Shaping a minibinder for a putative aldolase

The surface covered by the binder is a patch of short strands and loops on a putative 4-hydroxy-4-methyl-2-oxoglutarate aldolase from Actinomycetota. Glycine, alanine, valine and proline make up much of it, with arginines and aspartates among them. The binder has 64 residues and a tyrosine-rich set of five strands. All structures and binding effects described here are computed predictions, not experimental findings.

Target sequence: MDALARLPVSTLCDVDKSLPVVDPAIRPLTPSERVCGPAYTVVAAGEFLSVLWAIGEAQPGDVLVVQAGGAPLAALGELLATEAHRRRLGGIVVDGYVRDRAGLPPELPLWARGTVPVAGRSDVPPRVGGPIAFGGVRVNPGDIVISDADGIVIAPRAQLEACVPRAQEIEALEAEVLGATRRGDSLIDMTNLREHVAKLQAGEQSALAINPPS

Starting binder sequence: EDYYEEYYEDENGYEYWIVVDTDDPDDRNWKNYTAYYYDPYTDTYYYYRYDNGDTEWGEYDPDQ

Each variant is built on the best design so far and compared with it. Substitutions always refer to the binder.

If Y8E is made, the binder is predicted to bind the target better. The tyrosine, in the first strand, only grazes target P131, and the glutamate makes no lasting contact in this model, so the contacts do not explain the gain. Y8E is carried forward.

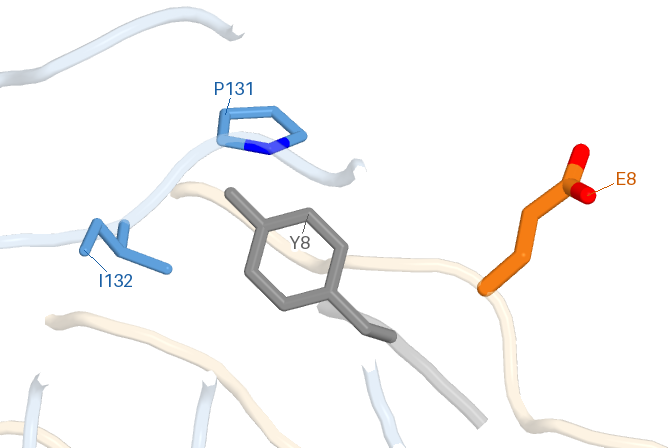
Y8E near target P131 and I132, with the old side chain in gray, the new one in orange and target residues in blue. These views use one predicted model apiece and draw its polar contacts as dashes; some don't hold up in repeat predictions, and the text doesn't count them.

Put simply, N12W should leave the binder sticking to the target about as before. This loop position lies against target P125 whether it holds asparagine or tryptophan. An indole ring can stack well on proline, but here it finds no additional partner. The substitution is set aside.

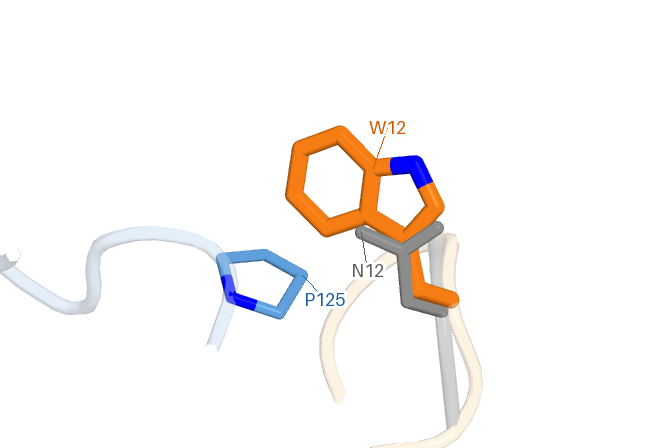
N12W beside target P125.

For Y33F, predicted binding is sharply down. Binder Y33, in the third strand, rests on target A133 and G136 and forms a hydrogen bond to the G136 backbone. With phenylalanine, the complex can no longer be modelled reliably. Only a hydroxyl has been removed, which suggests that its hydrogen bond helps to locate the binder. Y33 stays.

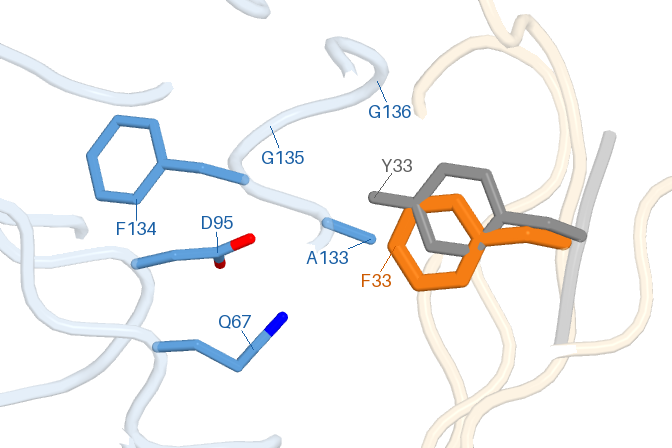
Y33F with target Q67, D95 and A133 through G136.

The Y37P variant is expected to show much weaker binding than the best design so far. The tyrosine, also in the third strand, covers target V43, A45 and G69, and the proline variant has no dependable bound position. Proline cannot span these small nonpolar residues, and it lacks the backbone NH used in strand pairing, so both the interface and the fold may suffer. Y37 is retained.

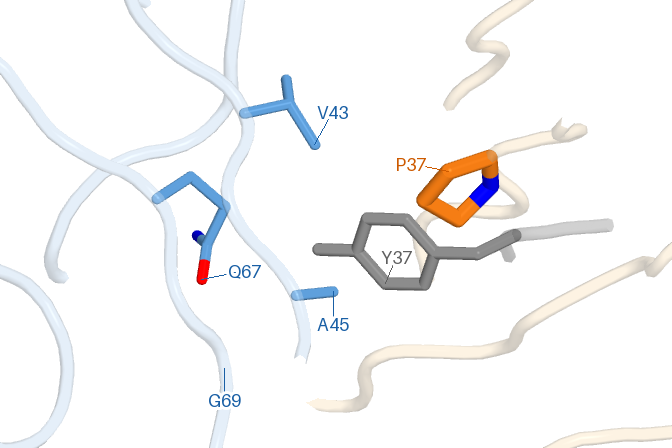
Y37P with target V43, A45, Q67 and G69.

Together, Y14K and Y47E have a strongly unfavorable effect on predicted binding. In the second strand, binder Y14 lies against target V124 and P125. Lysine gives up that packing, although it keeps a backbone hydrogen bond to target R127 and adds a salt bridge to target E47 and a hydrogen bond to the P125 backbone. The binder's own position 47, in the fourth strand, goes from brushing target G69 to having no steady partner, and binder D39 loses its salt bridge to target R121. The new polar contacts apparently cannot make up the losses, but the blame cannot be divided between the substitutions. Neither is kept.

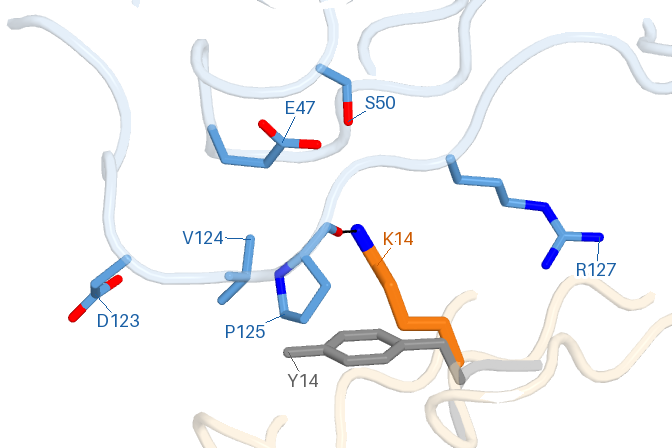
Y14K with target E47, S50, D123, V124, P125 and R127.

The R28E variant is modelled as binding far less tightly than the best design so far. From its loop, binder R28 contacts target P20, R138 and P156, hydrogen-bonds to the R138 backbone and forms a salt bridge with target D143. With glutamate, no convincing complex emerges. Charge reversal might seem helpful near R138, but it would set one acid against another at D143 and shorten the side chain that reaches the prolines. The arginine remains.

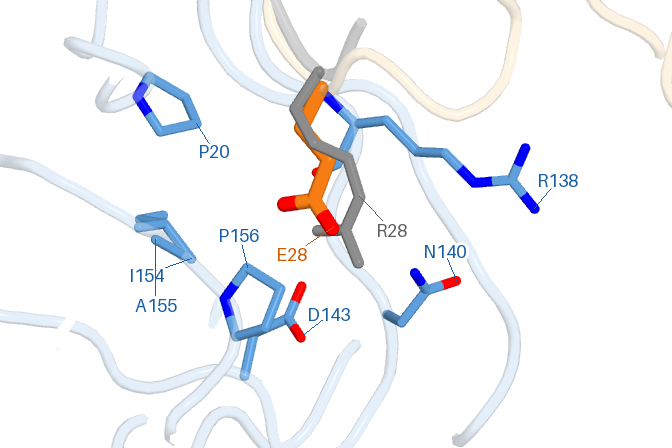
R28E with target P20, R138, N140, D143, I154, A155 and P156.

If Y14L and Y47L are made together, the binder is expected to bind much worse. Binder L14 touches target R127 but loses the tyrosine's contacts with V124 and P125, along with the backbone hydrogen bond to R127. L47 makes no lasting contact. Elsewhere, binder Y7 reaches target G130 while Y37 leaves G69. Hydrophobicity alone seems not to replace these tyrosines, though either position could be responsible, and Y47 might matter through the fold. Both tyrosines stay.

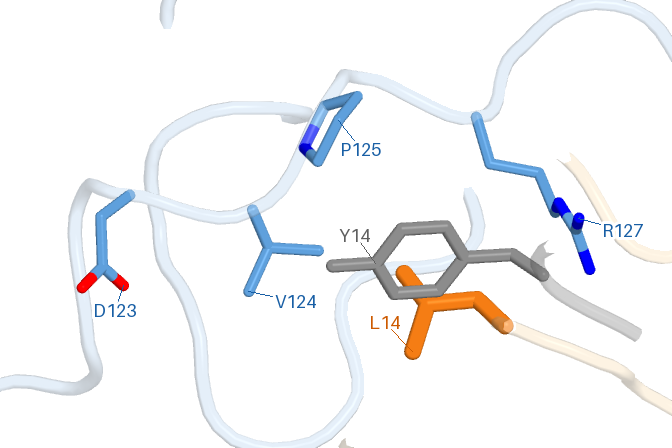
Y14L with target D123, V124, P125 and R127.

In short, A35L is predicted to make the binder stick more tightly. The alanine, in the third strand between Y33 and Y37, has no steady target contact, whereas leucine reaches target Q67. Binder Y37 trades its contact with target V43 for a hydrogen bond to the G69 backbone, and Y41 settles against target R121. The larger side chain probably fills spare room, where it can lie along the nonpolar part of the glutamine. A35L joins Y8E in the best design so far.

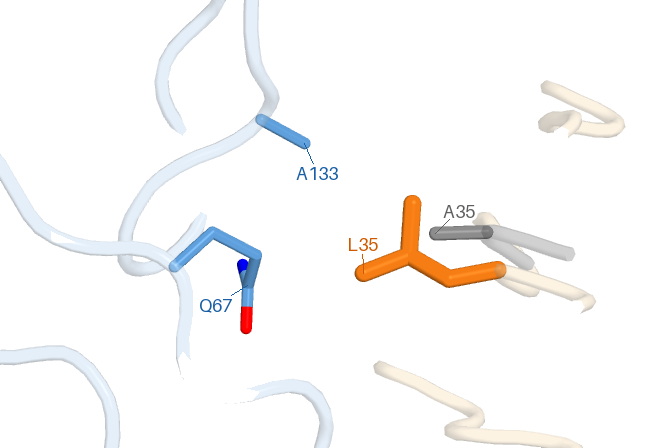
A35L with target Q67 and A133.

For R28V, the computed call is that binding is down. Valine keeps none of the arginine's target contacts. Its neighbors let go too: binder P25 loses a backbone hydrogen bond to target R138, and N29 parts from target S18 and P20. A salt bridge gained between binder E6 and R138 does not compensate. Taken with R28E, this suggests that the arginine's length and positive charge hold the loop against the target. R28V is dropped.

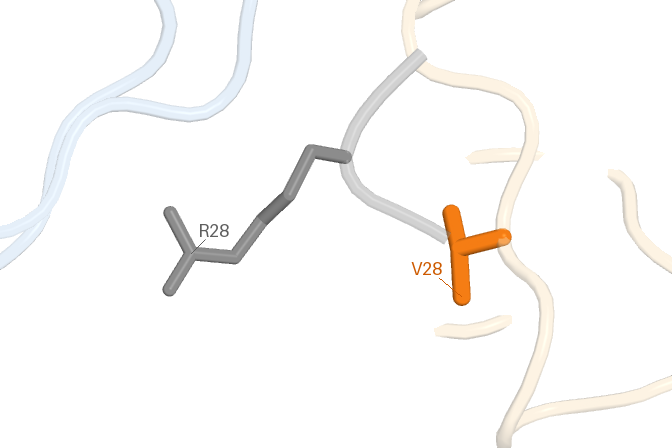
R28V with the old binder laid onto the new pose, where no target residue is close enough to be drawn.

The variant combining N12W and Y41H is expected to bind more strongly than the best design so far. In this background binder N12 only skims target P125, and tryptophan lies properly against it. At loop position 41, histidine exchanges the tyrosine's packing on target R121 for glancing contact with R121 and D123. Binder E6 gains a salt bridge to target R138 and Y16 meets target R127, while P25 loses its hydrogen bond to R138. N12W alone was neutral in an earlier background and Y41H is untested alone, so the credit belongs to the pair. Both are carried forward.

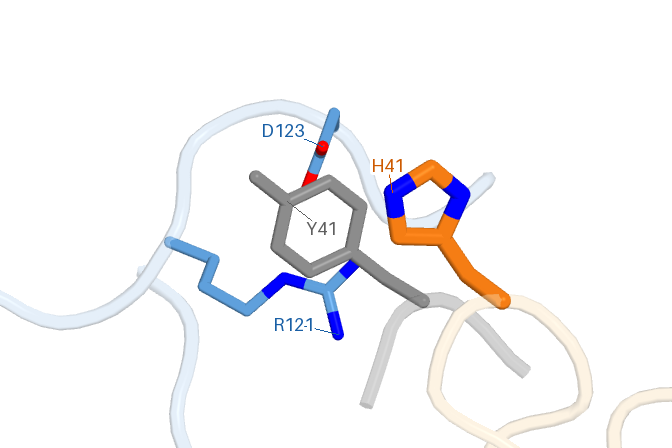
Y41H with target R121 and D123.

The predicted effect of Y33A is strongly unfavorable. Alanine removes both the ring that covers target A133 and G136 and the hydroxyl that bonds to the G136 backbone, and no trustworthy bound arrangement is found. Since phenylalanine also fares badly, the site appears to need the whole tyrosine, with the ring holding the hydroxyl in place. Y33 is again retained.

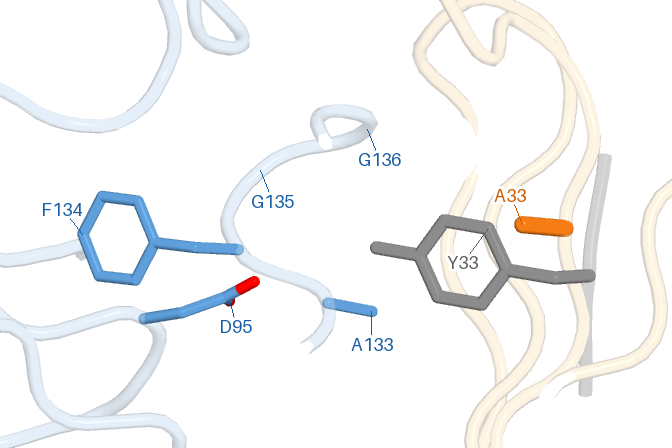
Y33A with target D95 and A133 through G136.

In the modelled complex, the W30D variant binds less tightly than the best design so far. Binder W30, in the same loop as R28, lies against target R138 and shares a backbone hydrogen bond with G136. Aspartate preserves both contacts and adds a salt bridge to R138. However, the salt bridges from binder E6 to R138 and from D10 to target R127 disappear, while Y4, P25 and H41 pick up contacts. The new acid may merely displace E6, while sacrificing a broad ring well suited to arginine. W30 stays.

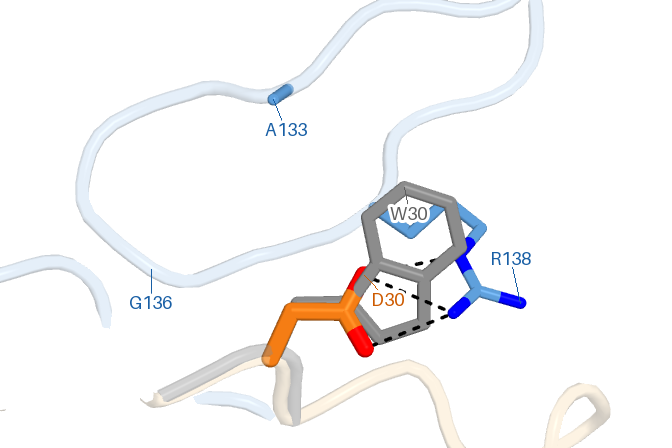
W30D with target A133, G136 and R138.

If G53K is made, the binder is predicted to bind far worse. The loop glycine is only lightly in touch with target D23. Lysine contacts target P24 but forms no salt bridge to the aspartate. These contacts do not account for so large a loss; possibly the loop needs a backbone conformation that glycine adopts most easily. The glycine is kept.

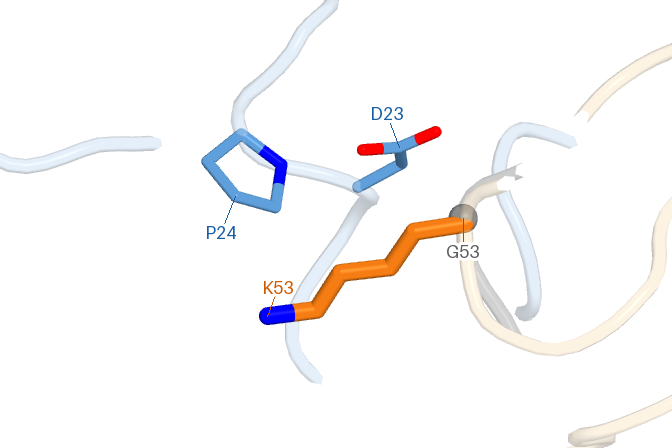
G53K with target D23 and P24.

Put simply, W30E is expected to make the binder stick much less tightly. Like aspartate, glutamate keeps the contacts with target G136 and R138 and adds a salt bridge to R138, while binder E6 and D10 lose theirs. Binder P25 and H41 again gain contacts, but now N29 loses its hydrogen bond to target S18, and binder R28 sits close to the like charge of R138. These extra disturbances may explain the larger penalty. Neither acid replaces the tryptophan.

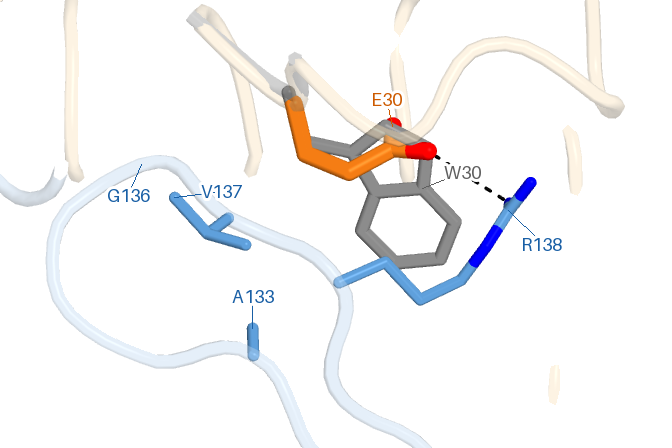
W30E with target A133, G136, V137 and R138.

For E8I, predicted binding is down. In the best design so far, binder E8 forms a salt bridge with target R127, a contact not seen when the glutamate was introduced. Isoleucine only brushes that arginine. Binder Y16 also leaves R127 and E6 loses its bridge to target R138, although H41 engages target R121 more closely. Glutamate thus outperforms both tyrosine and isoleucine here, plausibly because its charge complements R127. E8 remains.

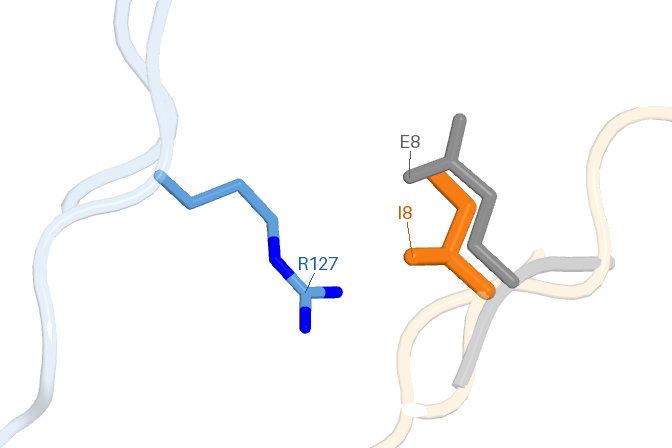
E8I beside target R127.

The best design overall carries Y8E, N12W, A35L and Y41H. It is predicted to bind far better than the starting design, and its interface is modelled with confidence.

Final binder sequence: EDYYEEYEEDEWGYEYWIVVDTDDPDDRNWKNYTLYYYDPHTDTYYYYRYDNGDTEWGEYDPDQ

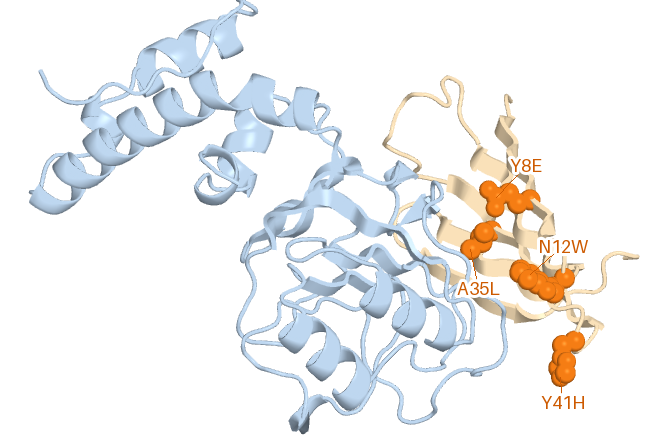
The final complex, with the target in pale blue, the binder in pale orange and the side chains that differ from the start as orange spheres.

For this target, the predictions favor aromatic side chains over the small residues and exposed backbone: tyrosine at binder position 33 for target A133 and G136, and at 37 for A45 and G69, with leucine at 35 reaching Q67. Binder Y48, Y50 and W57 extend this cover around target G69 to P72, D95 and G135, though they were never varied. The loop is best served by arginine at 28, paired with target D143, and tryptophan at 30, against R138. Binder Y14 and W12 cover target P125, with W12 favored only in the variant that also brings H41. Acids at binder positions 6, 8, 10 and 39 meet target R138, R127 and R121.

The predictions argue against removing the Y33 hydroxyl, putting proline at 37, replacing R28 with an acid or a short nonpolar residue, placing acids at 30, changing G53 to lysine, or replacing Y14 and Y47 together. An added salt bridge is no guarantee of better predicted binding when it comes at the cost of a well-placed aromatic ring.